The binder, an antibody Fv, covers a patch of β-strands on a cold-shock protein from a candidate division WOR-3 bacterium, where exposed aromatic side chains lie beside polar loops.

Target sequence: MQRGQVKWYDEQRGFGFIRAEVGDRDVFVYSEDIVDKGERVLKPGEWVKFEITEAAQGPRAVNVQRELASVKD

Starting design: VH: QVQLVESGGGVVQPGRSLRLSCAASGFTFIDNLMHWVRQTTGKGLEWVAIINAATGSKYYADSVKGRLTISRDNSKNTLYLQMNSLRVEDTALYYCAREEKRGNRTLLGMDIWGQGTMVTVSS VL: DIQMTQSPSTLSASVGDRVTITCRASQSVRNLLAWYQQKPGKAPNLLIYKASTLFSGVPSRFSGSGSGTEFTLTISSLQPDDFATYYCQQNGMPQTFGQGTRVEIK

This is the structural model for those sequences.
């Protein structure tokens, strides 16, 4: 698992990009790869954990989970 | 007033490179999604690529990945398509198009198009 | 990729006719569907986005409907300015166009 920050997420399309913390590169994400039960929606600026798989377009994020606030939900 | 103008098309041999430009005016370029779309007499319209002008995030059609590169220069309000290893199948009229974006909501349609620039790949 | 199939490919009609064009997706695209009009020698123009929302400045005789895999564009009373080619587009990611429907004068 690695960490990154959501750069852009199009909620209507269910598609977006995460800037990986290590390597500082864009990794694309589909809503279907967000494993949070409550929402398959990300917001720009959120920190997430994920795994990278190589897809034809380049790196793709899978098993994407929000980092929850450490203070309170 | 709001306008997109493509340039850089021409006739080239297979395997060569070409760079297309799309100059934007009359709107705030950085706030938008920008697309390349191409058209042939045989296949009609084919979507090529998208870029988020603010973030630089980009995505390609499978048919062009690895050969064509979308990019932009926000200081010049200009969109680019770098075309490498050109094939006869890349022969088309190339449009740039805007998808208006307001905050994190996008239009979900291309509302401004240029007139296109012709690329012909032939021996 | 999601395949988009339009029908008919060519349609002959008279001014005043009600015209319906169908677009079918190979899998659900929810409401991520736009319609464009293109006249010879011109760039496409956006007519409808999100399946049924009329773009600003488009005449009200145009309407869109459908969701999922089946969509229609309707022109309630065809006008001379409406003889053109019409394209549907699913605009998820990646995006694909239908092959087009040419509406010509009868």
């Amino acid at each position: 698992m690695q960490r990154g920050q959501v750069k852009w997420y199009d909620e209507q399309r269910g598609f977006g990009f995460i800037r990986a913390e290590v390597g500082d590169r864009d990794v694309f994400v589909y809503s279907e790869d967000i494993v949070d039960k409550g929402e398959r929606v990300l917001k720009p600026g959120e920190w997430v954990k994920f795994e990278i798989t190589e897809a034809a377009q380049g790196p793709r994020a899978v098993n994407v989970q929000r980092e929850l606030a450490s203070v309170k939900d | 007033q709001v306008q997109l103008v493509e340039s850089g098309g021409g006739v080239v041999q297979p395997g060569r490179s070409l760079r297309l430009s799309c100059a934007a005016s009359g709107f705030t370029f950085i706030d938008n999604l920008m697309h390349w779309v191409r058209q042939t007499t045989g296949k009609g319209l084919e979507w090529v690529a998208i870029i988020n002008a603010a973030t630089g995030s980009k995505y390609y059609a499978d048919s062009v990945k690895g050969r064509l590169t979308i990019s932009r220069d926000n200081s010049k309000n200009t969109l680019y398509l770098q075309m490498n290893s050109l094939r006869v199948e890349d022969t088309a009229l190339y449009y740039c198009a805007r998808e208006e974006k307001r905050g994190n909501r996008t239009l979900l349609g291309m509302d401004i198009w240029g007139q296109g620039t012709m690329v012909t790949v032939s021996s | 990729d999601i395949q988009m199939t339009q029908s008919p490919s060519t349609l002959s009609a008279s001014v005043g006719d009600r015209v319906t064009i169908t677009c079918r997706a190979s899998q659900s695209v929810r409401n991520l569907l736009a319609w464009y009009q293109q006249k010879p020698g011109k760039a496409p123009n956006l007519l409808i986005y999100k399946a049924s929302t009329l773009f600003s400045g488009v005449p009200s005789r145009f309407s869109g409907s459908g969701s999922g895999t089946e969509f229609t564009l309707t022109i309630s009373s065809l006008q001379p300015d409406d003889f053109a080619t019409y394209y549907c587009q699913q605009n998820g990611m990646p995006q694909t166009f239908g092959q087009g429907t040419r509406v010509e004068i009868k």

The target's strands contribute K7, W8, D10, G14, F15, F17, D26, F28 and Y30, and its loops add Q12, R13, A56, Q57 and G58. Binder residues carry H: for the heavy chain or L: for the light chain and are numbered sequentially along each; target residues have no prefix. All structures here are computed, so every effect on binding is a prediction rather than a measurement. Each round is compared with the baseline, the best design so far.

## Round 1

Q: What does L:G92R do in CDR-L3?

A: Predicted affinity is essentially unchanged. Glycine only grazes R13, and the much longer arginine does no more, so it seems to be accommodated without finding a useful partner. The starting design remains the baseline.

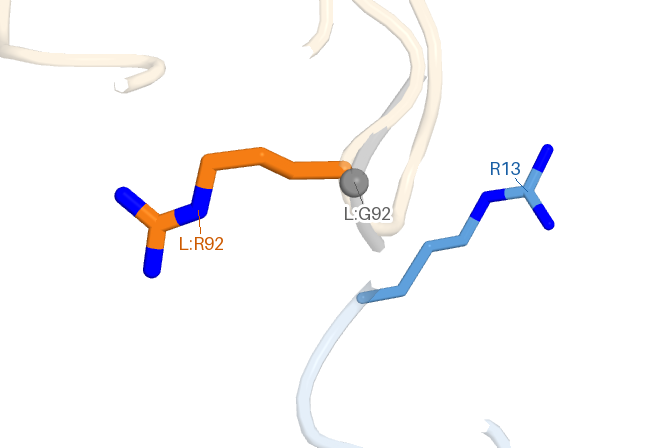
L:G92R beside R13, with the old side chain in gray, the new one in orange and the target in blue. The close-ups each come from a single predicted structure, whose polar contacts are dashed; the text counts only contacts that most of the models share.

## Round 2

Q: What follows from H:R105D, a charge reversal in CDR-H3?

A: It is expected to enhance affinity. Arginine hydrogen-bonds to Q12, whereas aspartate simply rests against it, so these contacts do not explain the gain. Removing a long, positive side chain near the loop bearing R13 may help. The mutation joins the baseline.

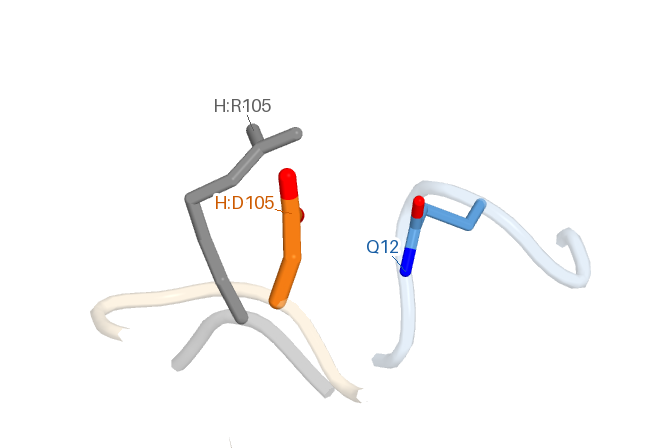
H:R105D with target Q12.

## Round 3

Q: How does L:R30N fare in CDR-L1?

A: Predicted affinity is far lower. Arginine hydrogen-bonds to the backbone of Q12 and R13, and with asparagine the complex can no longer be modeled reliably. The shorter amide probably cannot reach that backbone. L:R30 stays.

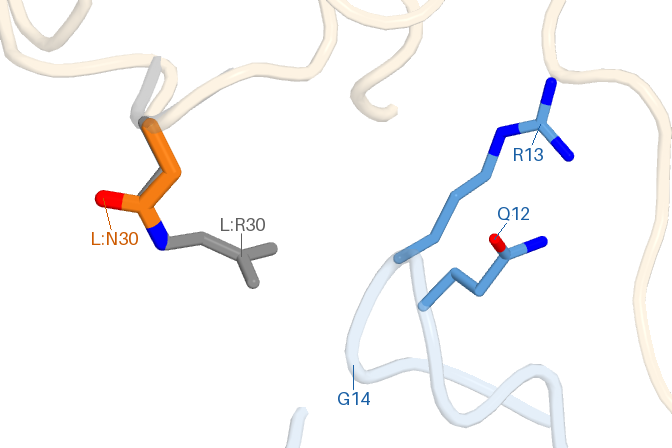
L:R30N laid onto the earlier design's pose, with Q12, R13 and G14.

## Round 4

Q: What happens when H:D105A trims this CDR-H3 side chain to a methyl group?

A: The predicted effect is neutral. Alanine loses most of aspartate's contact with Q12, while H:T106 picks up a hydrogen bond to D10. Since alanine does about as well as aspartate, the gain in round 2 probably owes more to removing arginine than to adding an acid. The baseline keeps H:D105.

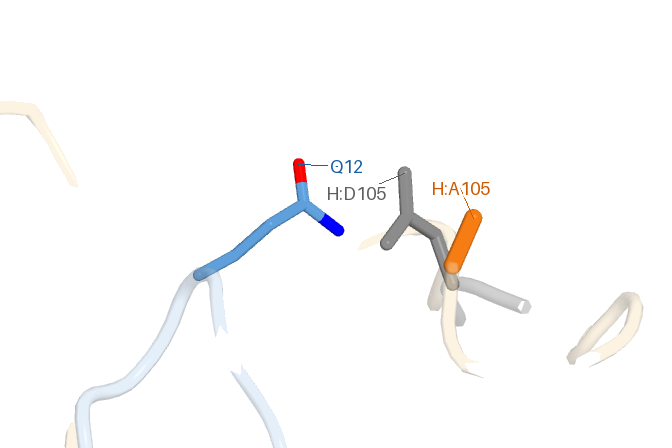
H:D105A with target Q12.

## Round 5

Q: What comes of L:M93L, one hydrophobic residue for another in CDR-L3?

A: This mutation is expected to reduce affinity. Both side chains lie against F15, but branched leucine may fit the ring less well than flexible methionine. Elsewhere, H:D105 ends up near the like-charged E11, which could add to the cost. Methionine is retained.

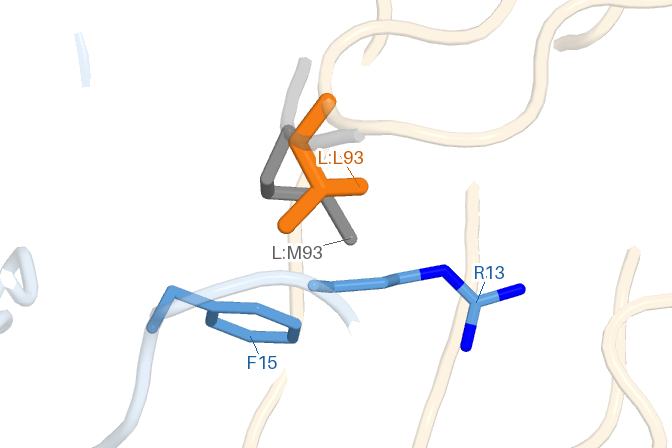
L:M93L with R13 and F15.

## Round 6

Q: What is the effect of H:Y59N in CDR-H2?

A: The predicted effect is strongly negative. Tyrosine sits against F17, F28 and Q57 and hydrogen-bonds to Y30; the asparagine variant has no trustworthy placement on the target. A small polar amide presumably cannot replace a broad ring on this aromatic surface. The baseline is unchanged.

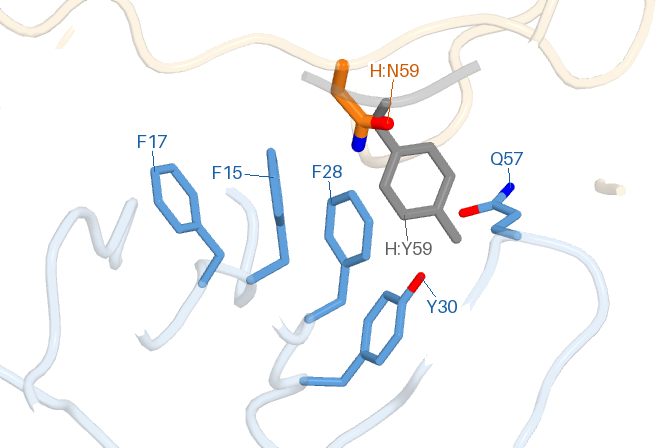
H:Y59N with F15, F17, F28, Y30 and Q57.

## Round 7

Q: How does the design respond to H:S57N, also in CDR-H2?

A: Predicted affinity is higher. Serine and asparagine both touch W8 and F17 and both hydrogen-bond to D26, so no new partner accounts for the difference. The somewhat larger amide may fill the space beside the rings better while still satisfying the acid. H:N57 is carried forward.

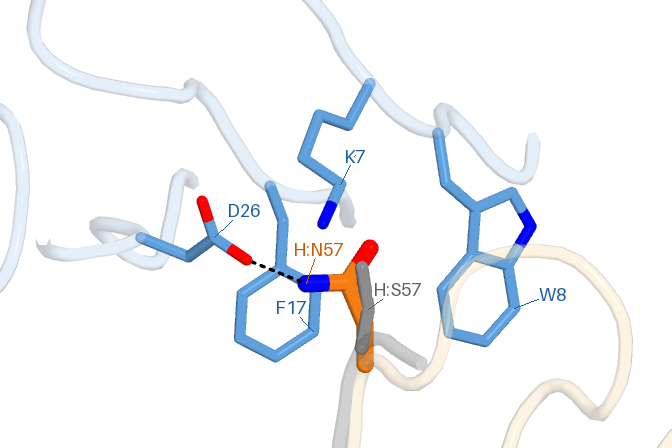
H:S57N with K7, W8, F17 and D26.

## Round 8

Q: What if L:M93E places an acid in CDR-L3?

A: Predicted affinity falls sharply. Methionine leans on F15, but with glutamate the binding arrangement becomes uncertain. Pressing a carboxylate against a phenyl ring would cost it water with little in return. Together with the leucine result, this suggests a preference for a nonpolar, unbranched side chain, and L:M93 stays.

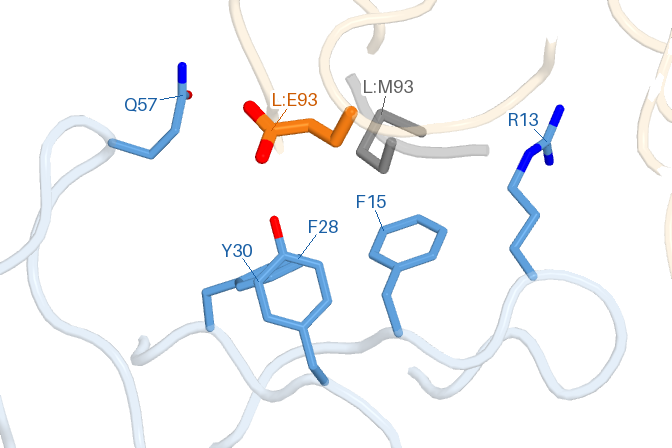
L:M93E laid onto the earlier design's pose, with R13, F15, F28, Y30 and Q57.

## Round 9

Q: What does L:N91D, a swap of amide for acid in CDR-L3, bring?

A: It is expected to reduce affinity greatly. The backbone hydrogen bond to R13 persists, so the contacts offer no clear cause. Aspartate forms no salt bridge with R13 and may be left as a poorly solvated charge. The mutation is dropped.

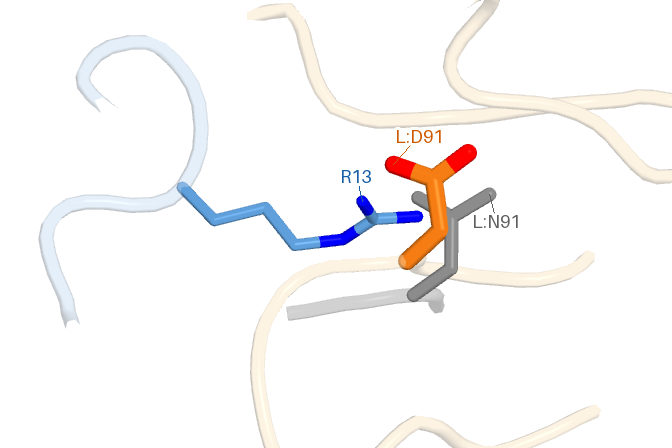
L:N91D with target R13.

## Round 10

Q: What happens when H:N57Y puts a ring into CDR-H2?

A: Predicted affinity is much lower. Tyrosine still meets W8 and F17, reaches K7 and hydrogen-bonds to R19. However, it now only presses against D26 instead of hydrogen-bonding to it, and H:T55 loses its backbone hydrogen bond to K7. The bulky ring likely disturbs how the loop sits. H:N57 remains.

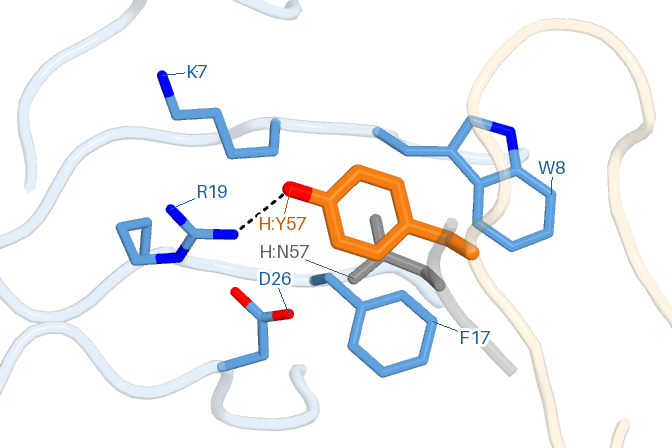
H:N57Y with K7, W8, F17, R19 and D26.

## Round 11

Q: What results from H:Y59F, which removes a hydroxyl from CDR-H2?

A: The predicted effect is positive. Phenylalanine gives up the hydrogen bond to Y30, keeps contact with F28 and Q57, and now also meets F15. Meanwhile, L:M93 gains a backbone hydrogen bond to Y30, which therefore still has a partner. Read alongside round 6, this suggests that the ring matters and the hydroxyl is dispensable. H:F59 enters the baseline.

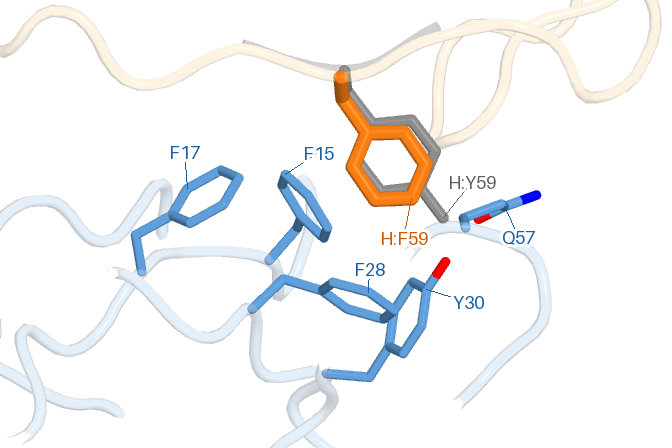
H:Y59F with F15, F17, F28, Y30 and Q57.

## Round 12

Q: Where does L:N91Q, a longer amide in CDR-L3, leave the design?

A: Predicted affinity stays about level. Glutamine preserves the backbone hydrogen bond to R13 and adds another through its side chain, and L:M93 also comes against R13. These additions bring no evident benefit, although a neutral amide seems tolerated where aspartate is not. L:N91 is kept.

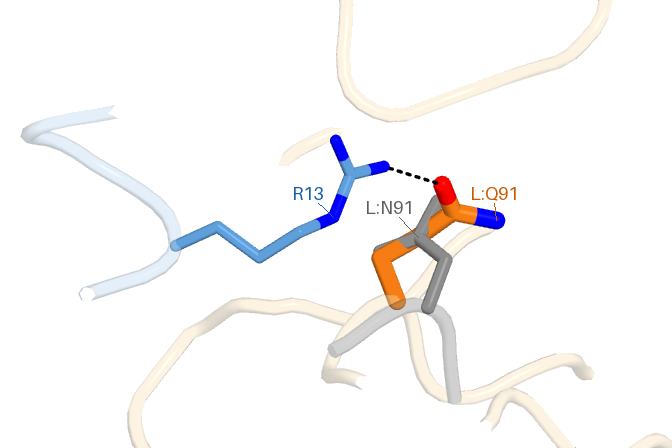
L:N91Q with target R13.

## Round 13

Q: How does H:N57Y behave now that H:F59 is present?

A: The predicted effect is again strongly negative. Tyrosine contacts K7, W8, F17 and D26 but forfeits asparagine's hydrogen bond to D26. The backbone bond between H:T55 and K7 disappears, and H:L33 loses contact with W8. Similar losses in both backgrounds point to a site too tight for the ring. The baseline stands.

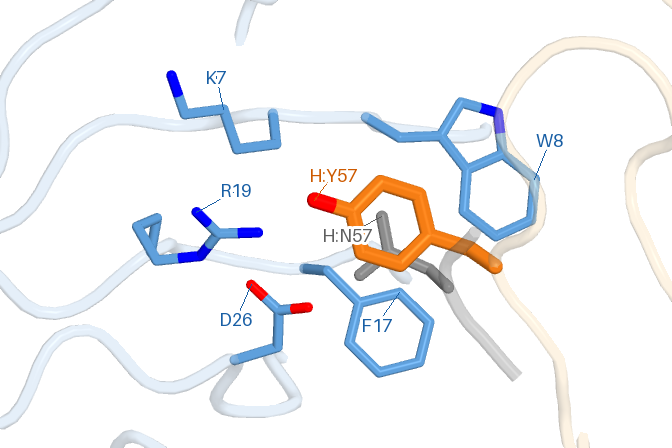
H:N57Y with target residues K7, W8, F17, R19 and D26.

## Round 14

Q: What follows when H:L33G removes a side chain from CDR-H1?

A: A large drop in affinity is predicted. Leucine lies against W8, and with glycine no dependable model of the complex emerges. The tryptophan probably loses hydrophobic cover, and glycine may also loosen the binder's backbone. H:L33 is retained.

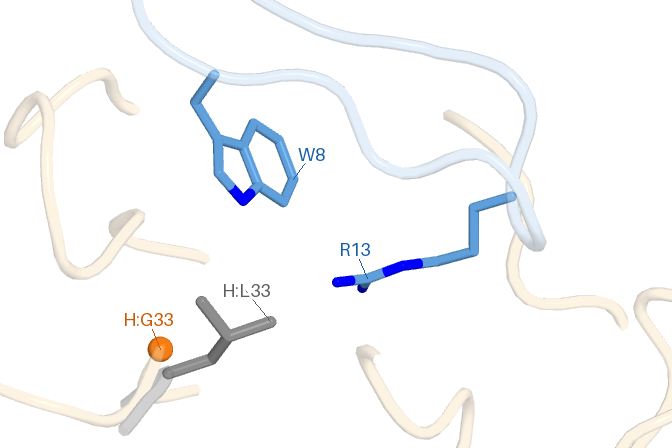
H:L33G with W8 and R13.

## Round 15

Q: What does L:G92D do to CDR-L3?

A: Predicted affinity is far lower. Like glycine, aspartate only brushes R13, but H:F59 loses contact with F15 and L:M93 loses its backbone hydrogen bond to Y30. Arginine was tolerated here in the starting design, so size alone is an unlikely cause; the negative charge may unsettle the loop. Glycine stays.

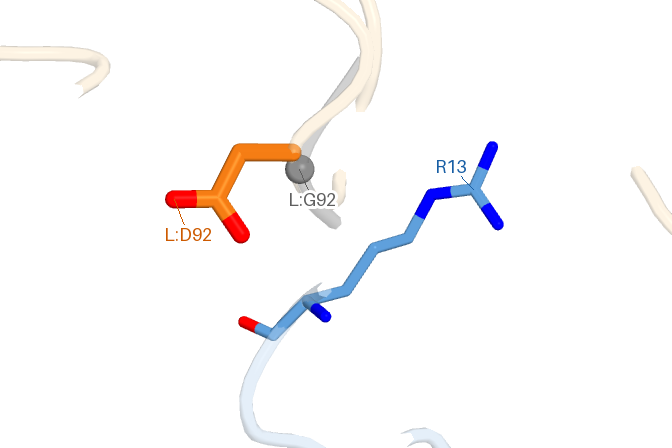
L:G92D with target R13.

## Round 16

Q: What is the outcome of L:Q95E, further along CDR-L3?

A: It is expected to reduce affinity. Glutamine hardly reaches R13, whereas glutamate forms a salt bridge with it, and L:M93 gains contact with R13 too. The contacts alone would suggest an improvement. R13 already pairs with H:E99, however, so another acid may not repay the cost of shedding its water. The mutation is not adopted.

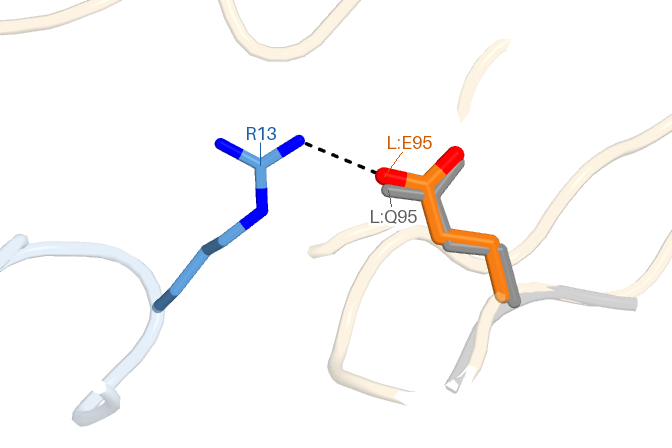
L:Q95E with target R13.

## Round 17

Q: How does H:L108S play out in CDR-H3?

A: The predicted effect is negative. Leucine nestles against Q12 and R13, while serine scarcely reaches either, and H:T106 loses its backbone hydrogen bond to Q12. Leucine probably covers the nonpolar stems of these polar residues and steadies its own loop. H:L108 remains.

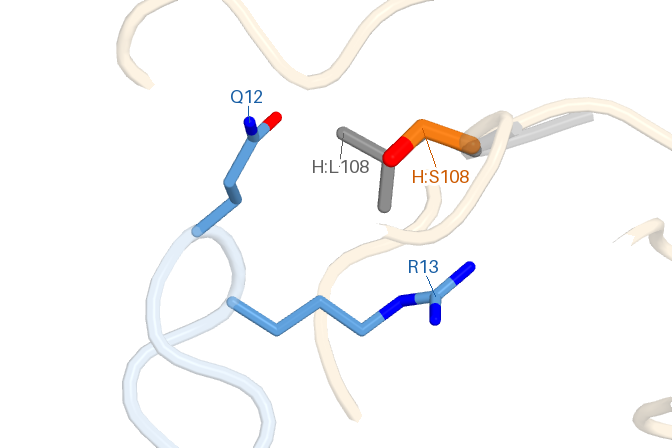
H:L108S with Q12 and R13.

## What the predictions favor

The best design overall is the one from round 11. It carries H:R105D, H:S57N and H:Y59F, has a confidently modeled interface, and is predicted to bind far better than the start.

Final design: VH: QVQLVESGGGVVQPGRSLRLSCAASGFTFIDNLMHWVRQTTGKGLEWVAIINAATGNKFYADSVKGRLTISRDNSKNTLYLQMNSLRVEDTALYYCAREEKRGNDTLLGMDIWGQGTMVTVSS VL: DIQMTQSPSTLSASVGDRVTITCRASQSVRNLLAWYQQKPGKAPNLLIYKASTLFSGVPSRFSGSGSGTEFTLTISSLQPDDFATYYCQQNGMPQTFGQGTRVEIK

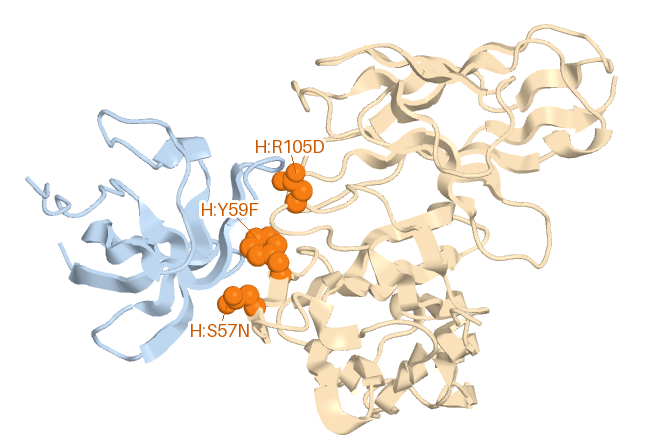
The whole final complex, with the target in pale blue, the binder in pale orange and side chains that differ from the start as orange spheres.

On the aromatic face, the predictions favor close-fitting nonpolar cover: leucine at H:33 against W8, phenylalanine at H:59 against F15, F28 and Q57, and methionine at L:93 against F15. At H:57 they favor a compact amide that touches W8 and F17 while hydrogen-bonding to D26.

At the Q12–R13 loop, they favor a long arginine at L:30 to reach the backbone, leucine at H:108 for packing, and a neutral amide at L:91. Aspartate or alanine suits H:105 better than arginine. The salt bridge from H:E99 to R13 is present in both the starting and final designs, though no mutation tests it.

The predictions argue against shrinking H:L33, H:Y59's ring, H:L108 or L:R30, against a bulky ring at H:57, and against acids at L:91, L:92, L:93 or L:95, despite the nearby positive charge of R13.